# Editing an antibody Fv against a Rhizobium acylphosphatase

The antibody Fv covers a surface of Rhizobium acylphosphatase formed by a helix, nearby strands and their connecting loops. Acidic side chains lie here among exposed hydrophobic groups and accessible backbone. Every structure and effect on binding described below is computed, not measured.

Target sequence: MTQRCERMVIDGALDSAALLPWVERHARKLGLEQTVCQADATRLILELTGPEELIDAMEIGCLLGPIDVWVDAIERSVKHG

Starting Fv: VH: QVQLQESGPGLVKPSETLSLTCSISGVSVSKHRGSWIRQSPGKGLEWIGYINKRRKPYYNPSLKSRLTISVDTSKNQFSLKITSVTAADTAVYYCASNDHRQGILDIYWGQGTPVTVSS VL: EIVLTQSPATLSVSPGGRASLSCRASQSISAKLSWYQQKPGQAPRLVIYGISIRATDISPRFSGSRSGTDFNLTISRMQSGDFAVYFCQQHSGRSVTFGQGTKLEIK

Binder residues are labelled heavy or light and numbered sequentially along each chain, not by an antibody scheme. Initially, the heavy chain lies against target W70 and D72, while the light chain covers the helix around target E59 and I60 and reaches target D11 and I74. Each variant is made from, and compared with, the running best.

## 1. Heavy H100R and light A31S

With heavy H100R and light A31S, predicted binding is reduced. Originally, heavy H100 in CDR-H3 rests on target W70, while light A31 in CDR-L1 lies against target D56 and I60 and hydrogen-bonds through its backbone to target E59. Serine may suit this partly nonpolar spot less well, but the variant has no reliable pose to test that idea. The starting design is retained.

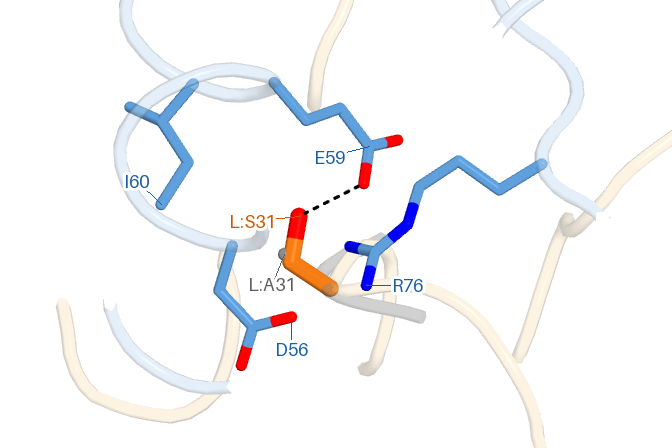
Light A31S near target D56, E59, I60 and R76, with the old side chain gray, the new one orange and target residues blue. Here and below, any dashes link polar atoms that lie close in one sampled model; the text follows the consensus of the predictions, so the two can differ.

## 2. Heavy H100R and light K32I

Pairing heavy H100R with light K32I is predicted to strengthen binding greatly. Where histidine met only target W70, arginine also lies along target I67 and V69 and hydrogen-bonds to the backbone of target P66. In CDR-L1, light K32 gives up a salt bridge to target E59 and a hydrogen bond to the target I74 backbone, and isoleucine settles against target L63 and I74.

Nearby, light G93 gains a backbone-to-backbone hydrogen bond with target I74, although light R66 now approaches the like-charged target R76. Longer reach and a better hydrophobic match plausibly explain the gain, but the edits' shares are unresolved. Both enter the running best.

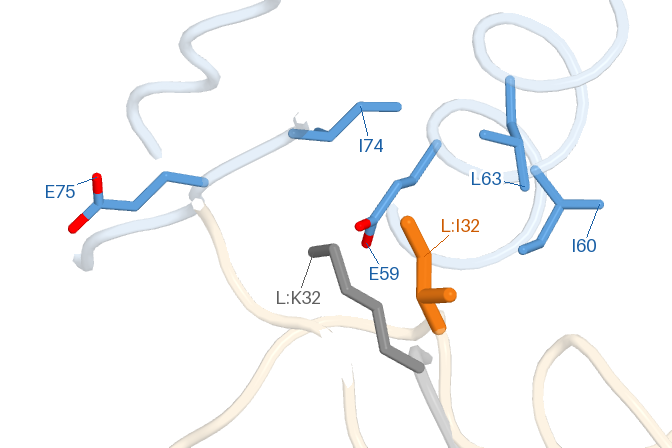
Light K32I beside target E59, I60, L63, I74 and E75.

## 3. Light S30V and light G93S

The predicted effect of light S30V and light G93S is strongly negative. Valine lacks the hydroxyl with which light S30 hydrogen-bonds to target E59. Serine adds a side chain in CDR-L3 where light G93 pairs with the target I74 backbone, possibly crowding that approach. No dependable pose emerges, and both edits are dropped.

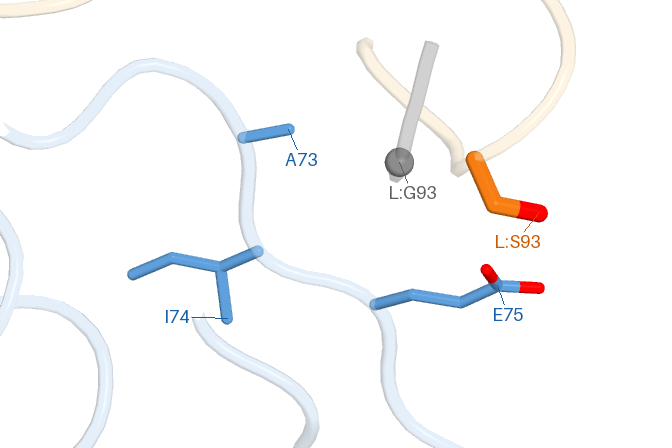
Light G93S near target A73, I74 and E75, with the variant overlaid on the earlier pose.

## 4. Heavy K53M and heavy Y58D

Heavy K53M and heavy Y58D, both in CDR-H2, leave predicted binding essentially unchanged. Heavy K53 leans on target W70 and heavy Y58 only grazes target D72, while neither replacement keeps a stable contact. These interactions appear to contribute little in this design, and the running best stays.

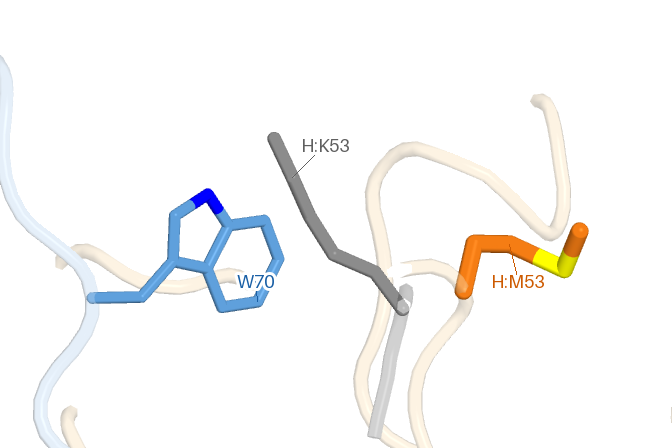
Heavy K53M next to target W70.

## 5. Heavy Y58E and light A31Y

The variant carrying heavy Y58E and light A31Y is expected to be a much weaker binder. Its pose is uncertain. Glutamate adds negative charge near target D72, though aspartate was tolerated there. The likelier problem is tyrosine, which may not fit where light A31 nestles against target D56, E59 and I60. Neither edit is kept.

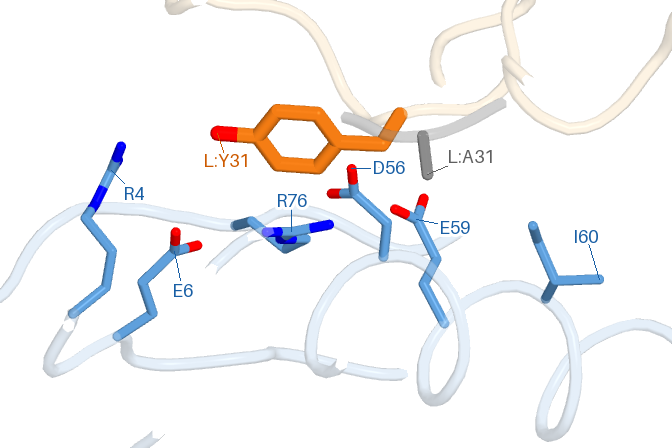
Light A31Y among target R4, E6, D56, E59, I60 and R76.

## 6. Heavy R101Y and light A31R

Predicted binding is sharply reduced by heavy R101Y with light A31R. Heavy R101 in CDR-H3 only brushes target L64 beforehand, and the variant cannot be placed with confidence. Arginine might seem suited to target D56 and E59, but all the larger residues tried at light 31 accompany losses, suggesting limited room. The pair is discarded.

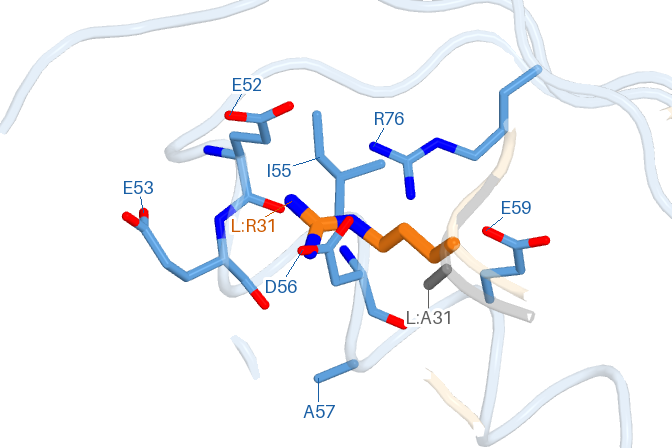
Light A31R overlaid on the earlier pose, near target E52, E53, I55, D56, A57, E59 and R76.

## 7. Heavy Y58N and light G50R

Heavy Y58N together with light G50R is predicted to weaken binding substantially. The original residues make only glancing contacts, heavy Y58 with target D72 and light G50, in CDR-L2, with target I60. A long, charged side chain may fit poorly beside that isoleucine, although the absence of a trustworthy pose leaves the cause open. The running best stands.

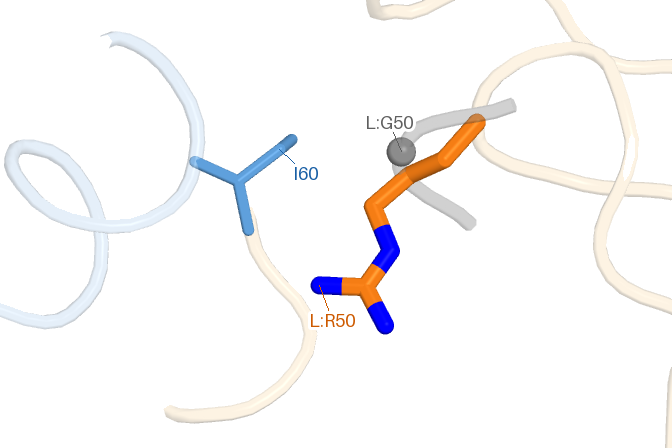
Light G50R facing target I60.

## 8. Heavy R33Y and light S30Y

For heavy R33Y and light S30Y, the predicted effect is large and negative. Heavy R33 in CDR-H1 touches target W70, hydrogen-bonds to the target V71 backbone and forms a salt bridge with target D72. Tyrosine cannot supply that charge, and at light 30 it replaces a small hydrogen-bond partner of target E59 with a bulky ring. Either change could explain why no clear pose is found, and neither is adopted.

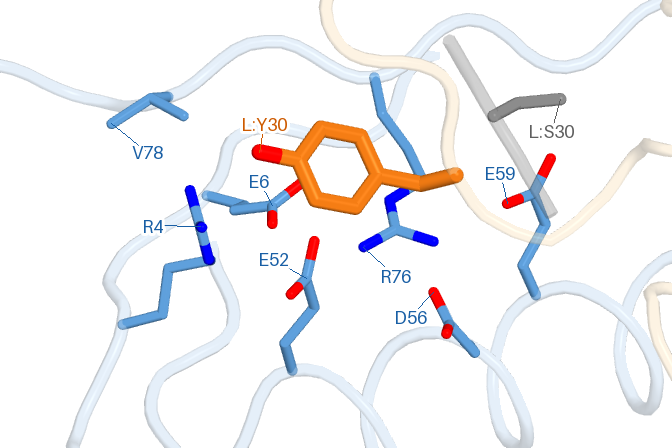
Light S30Y overlaid on the earlier pose, near target R4, E6, E52, D56, E59, R76 and V78.

## 9. Heavy R100H and light S95T

Combining the reversion heavy R100H with light S95T gives what is expected to be a weaker binder. Histidine retains target W70 but loses arginine's contacts with target P66, I67 and V69, while light R94 gains some packing against target D11. Neither serine nor threonine at light 95, in CDR-L3, steadily touches the target, so the shorter reach at heavy 100 is the probable cause. The running best is kept.

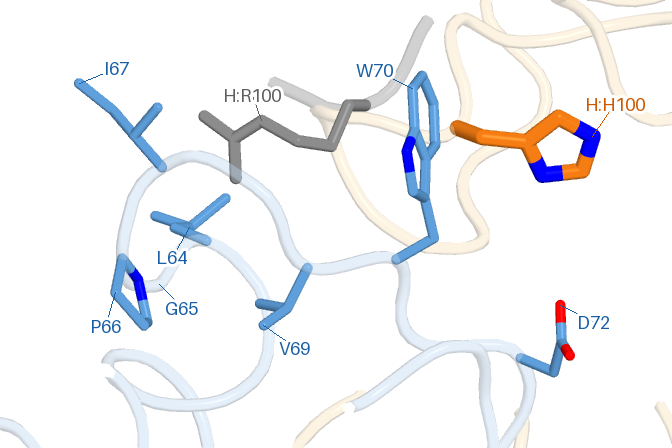
Heavy R100H near target L64, G65, P66, I67, V69, W70 and D72.

## 10. Heavy K31R and heavy K53R

Predicted binding is about the same after heavy K31R and heavy K53R. Heavy 31, in CDR-H1, still skims target W70, and heavy 53 still rests on it. Preserving both charge and contacts is consistent with a neutral result. The running best keeps its lysines.

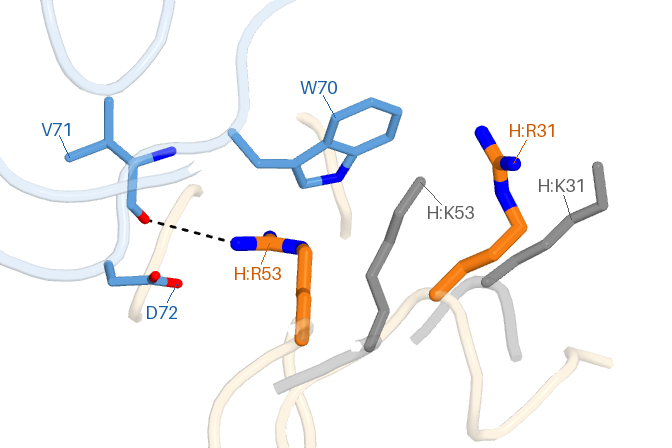
Heavy K31R and heavy K53R beside target W70, V71 and D72.

## 11. Heavy K53M and light I32Y

Heavy K53M with light I32Y is predicted to weaken binding markedly. No convincing pose remains. Since variant 4 tolerated methionine in place of the lysine on target W70, suspicion falls on light 32. Isoleucine fits against target L63 and I74, where a larger, rigid ring may not. Both edits are set aside.

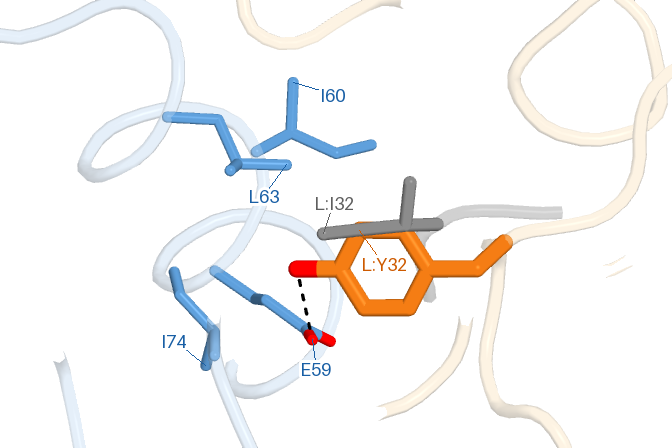
Light I32Y near target E59, I60, L63 and I74.

## 12. Heavy R100H and light I32N

When heavy R100H is joined by light I32N, predicted binding is greatly reduced. Histidine again holds only target W70. Asparagine keeps target L63 but loses target I74, and light G93 loses its backbone hydrogen bond, although heavy N52 now touches target W70. The drop exceeds that of variant 9, suggesting that light 32 needs nonpolar character as well as modest size. Neither edit is carried forward.

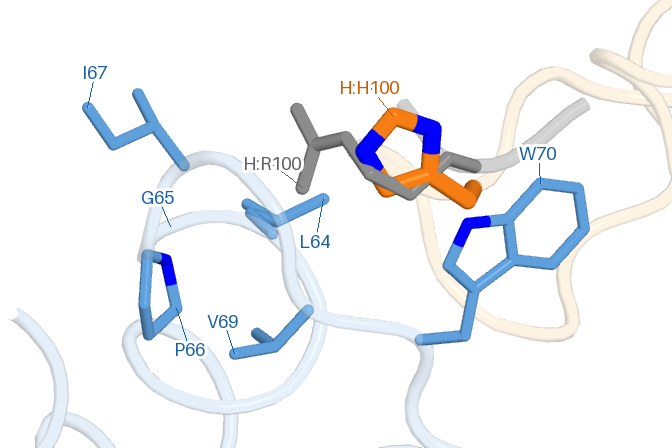
Heavy R100H alongside target L64, G65, P66, I67, V69 and W70.

## 13. Heavy R100H and heavy L105R

A much weaker binder is expected from heavy R100H plus heavy L105R. Heavy 100 again retreats to target W70. Heavy L105 has no persistent target contact, and its replacement just reaches target L64. Meanwhile, heavy I104 loses target L63 and D72, and light R94 loses target A73. The added charge may disturb how CDR-H3 sits, compounding the reversion. The running best remains.

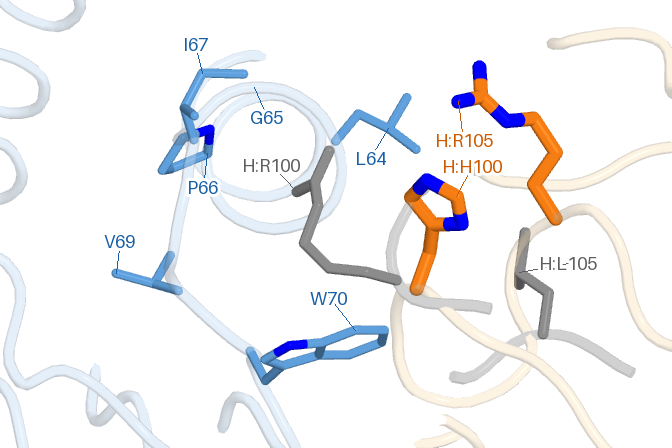
Heavy R100H and heavy L105R, shown with target L64, G65, P66, I67, V69 and W70.

## 14. Heavy R33Y and light G50N

The predicted effect of heavy R33Y with light G50N is strongly negative. As in variant 8, the arginine serving target W70, V71 and D72 is removed. As in variant 7, a side chain is added near target I60. Both are plausible liabilities, and the poorly defined pose cannot separate them. The pair is not retained.

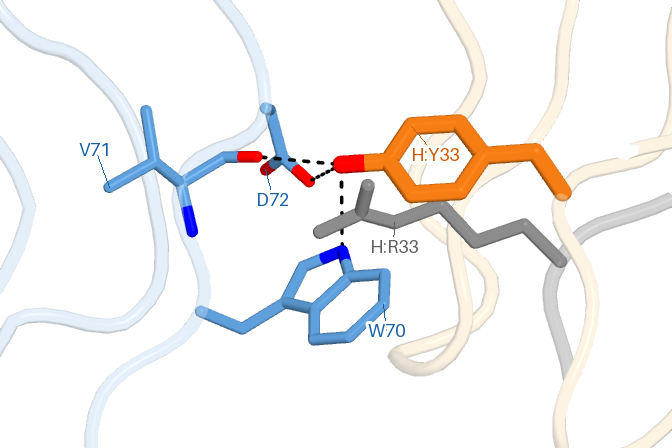
Heavy R33Y near target W70, V71 and D72.

## 15. Light S30G and light R94Y

With light S30G and light R94Y, predicted binding is improved. Glycine gives up the hydrogen bond to target E59 and only grazes target E59 and R76, so the losses with valine and tyrosine at light 30 are unlikely to reflect that bond alone. In CDR-L3, light Y94 exchanges a salt bridge to target D11 for a hydrogen bond and packing, while keeping target A73.

Elsewhere, heavy R54 gains contact with target A13, and heavy Y58 now both lies against and hydrogen-bonds to target D72. A closer fit along these strands may explain the gain, though neither edit is isolated. This variant becomes the running best.

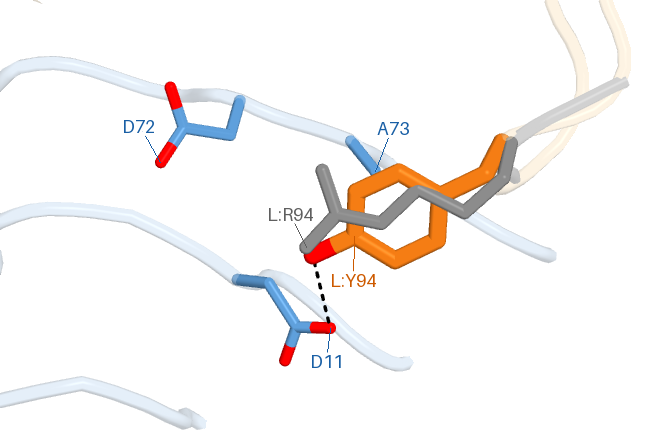
Light R94Y beside target D11, D72 and A73.

## 16. Heavy Y50F and heavy R100I

Heavy Y50F and heavy R100I are predicted to weaken binding severely. Heavy Y50 in CDR-H2 hydrogen-bonds to the target D72 backbone, whereas phenylalanine, lacking the hydroxyl, rests on target W70. In the running best, heavy R100 hydrogen-bonds to the target I67 backbone, forms a salt bridge with target D68 and touches target W70. Isoleucine instead meets target L64 and G65.

The pose shifts: heavy I104 loses target L63 and D72, light I32 moves from target I74 to I60, and light Y94 picks up target D72. The lost polar groups probably help hold the Fv in register. Both edits are dropped.

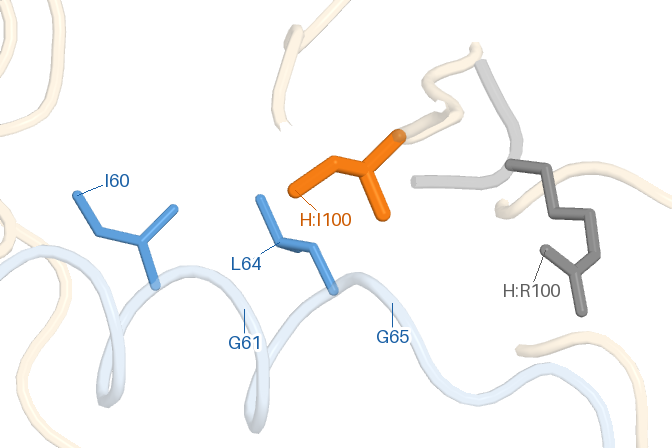
Heavy R100I near target I60, G61, L64 and G65, with the earlier binder overlaid on the new pose.

## The final design and what the target favors

The overall best is variant 15, carrying heavy H100R and light S30G, K32I and R94Y. Its interface is confidently modelled, and it is expected to be a much stronger binder than the starting design.

Final Fv: VH: QVQLQESGPGLVKPSETLSLTCSISGVSVSKHRGSWIRQSPGKGLEWIGYINKRRKPYYNPSLKSRLTISVDTSKNQFSLKITSVTAADTAVYYCASNDRRQGILDIYWGQGTPVTVSS VL: EIVLTQSPATLSVSPGGRASLSCRASQSIGAILSWYQQKPGQAPRLVIYGISIRATDISPRFSGSRSGTDFNLTISRMQSGDFAVYFCQQHSGYSVTFGQGTKLEIK

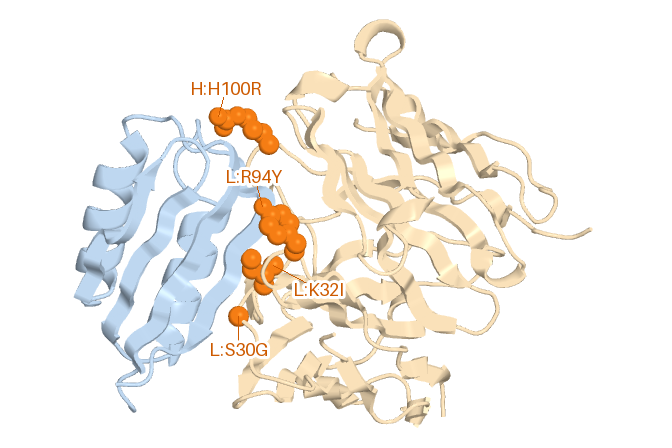
The final complex, with the target pale blue, the binder pale orange and side chains that differ from the start as orange spheres.

Although edits were only tested in pairs, the predictions favor a long, basic side chain at heavy 100, reaching target I67, D68 and W70. They favor aliphatic groups against target L63, supplied by heavy I104 and light I32, the latter also covering target I74. Around target D72, they favor hydrogen-bonding groups at heavy Y50, N52 and Y58, with light Y94 serving target D11 and A73. Small residues appear preferable at light 30, 31 and 50, facing the helix, and at light 93, which pairs with the target I74 backbone.

The predictions argue against bulk at those close approaches, polar or aromatic replacements for light I32, and shorter residues at heavy 100. Tyrosine at heavy 33 and arginine at heavy 105 also appear risky, while heavy 31 and 53 seem more permissive. Despite the acidic surface, the predictions favor fit and well-placed hydrogen bonds over simply adding positive charge.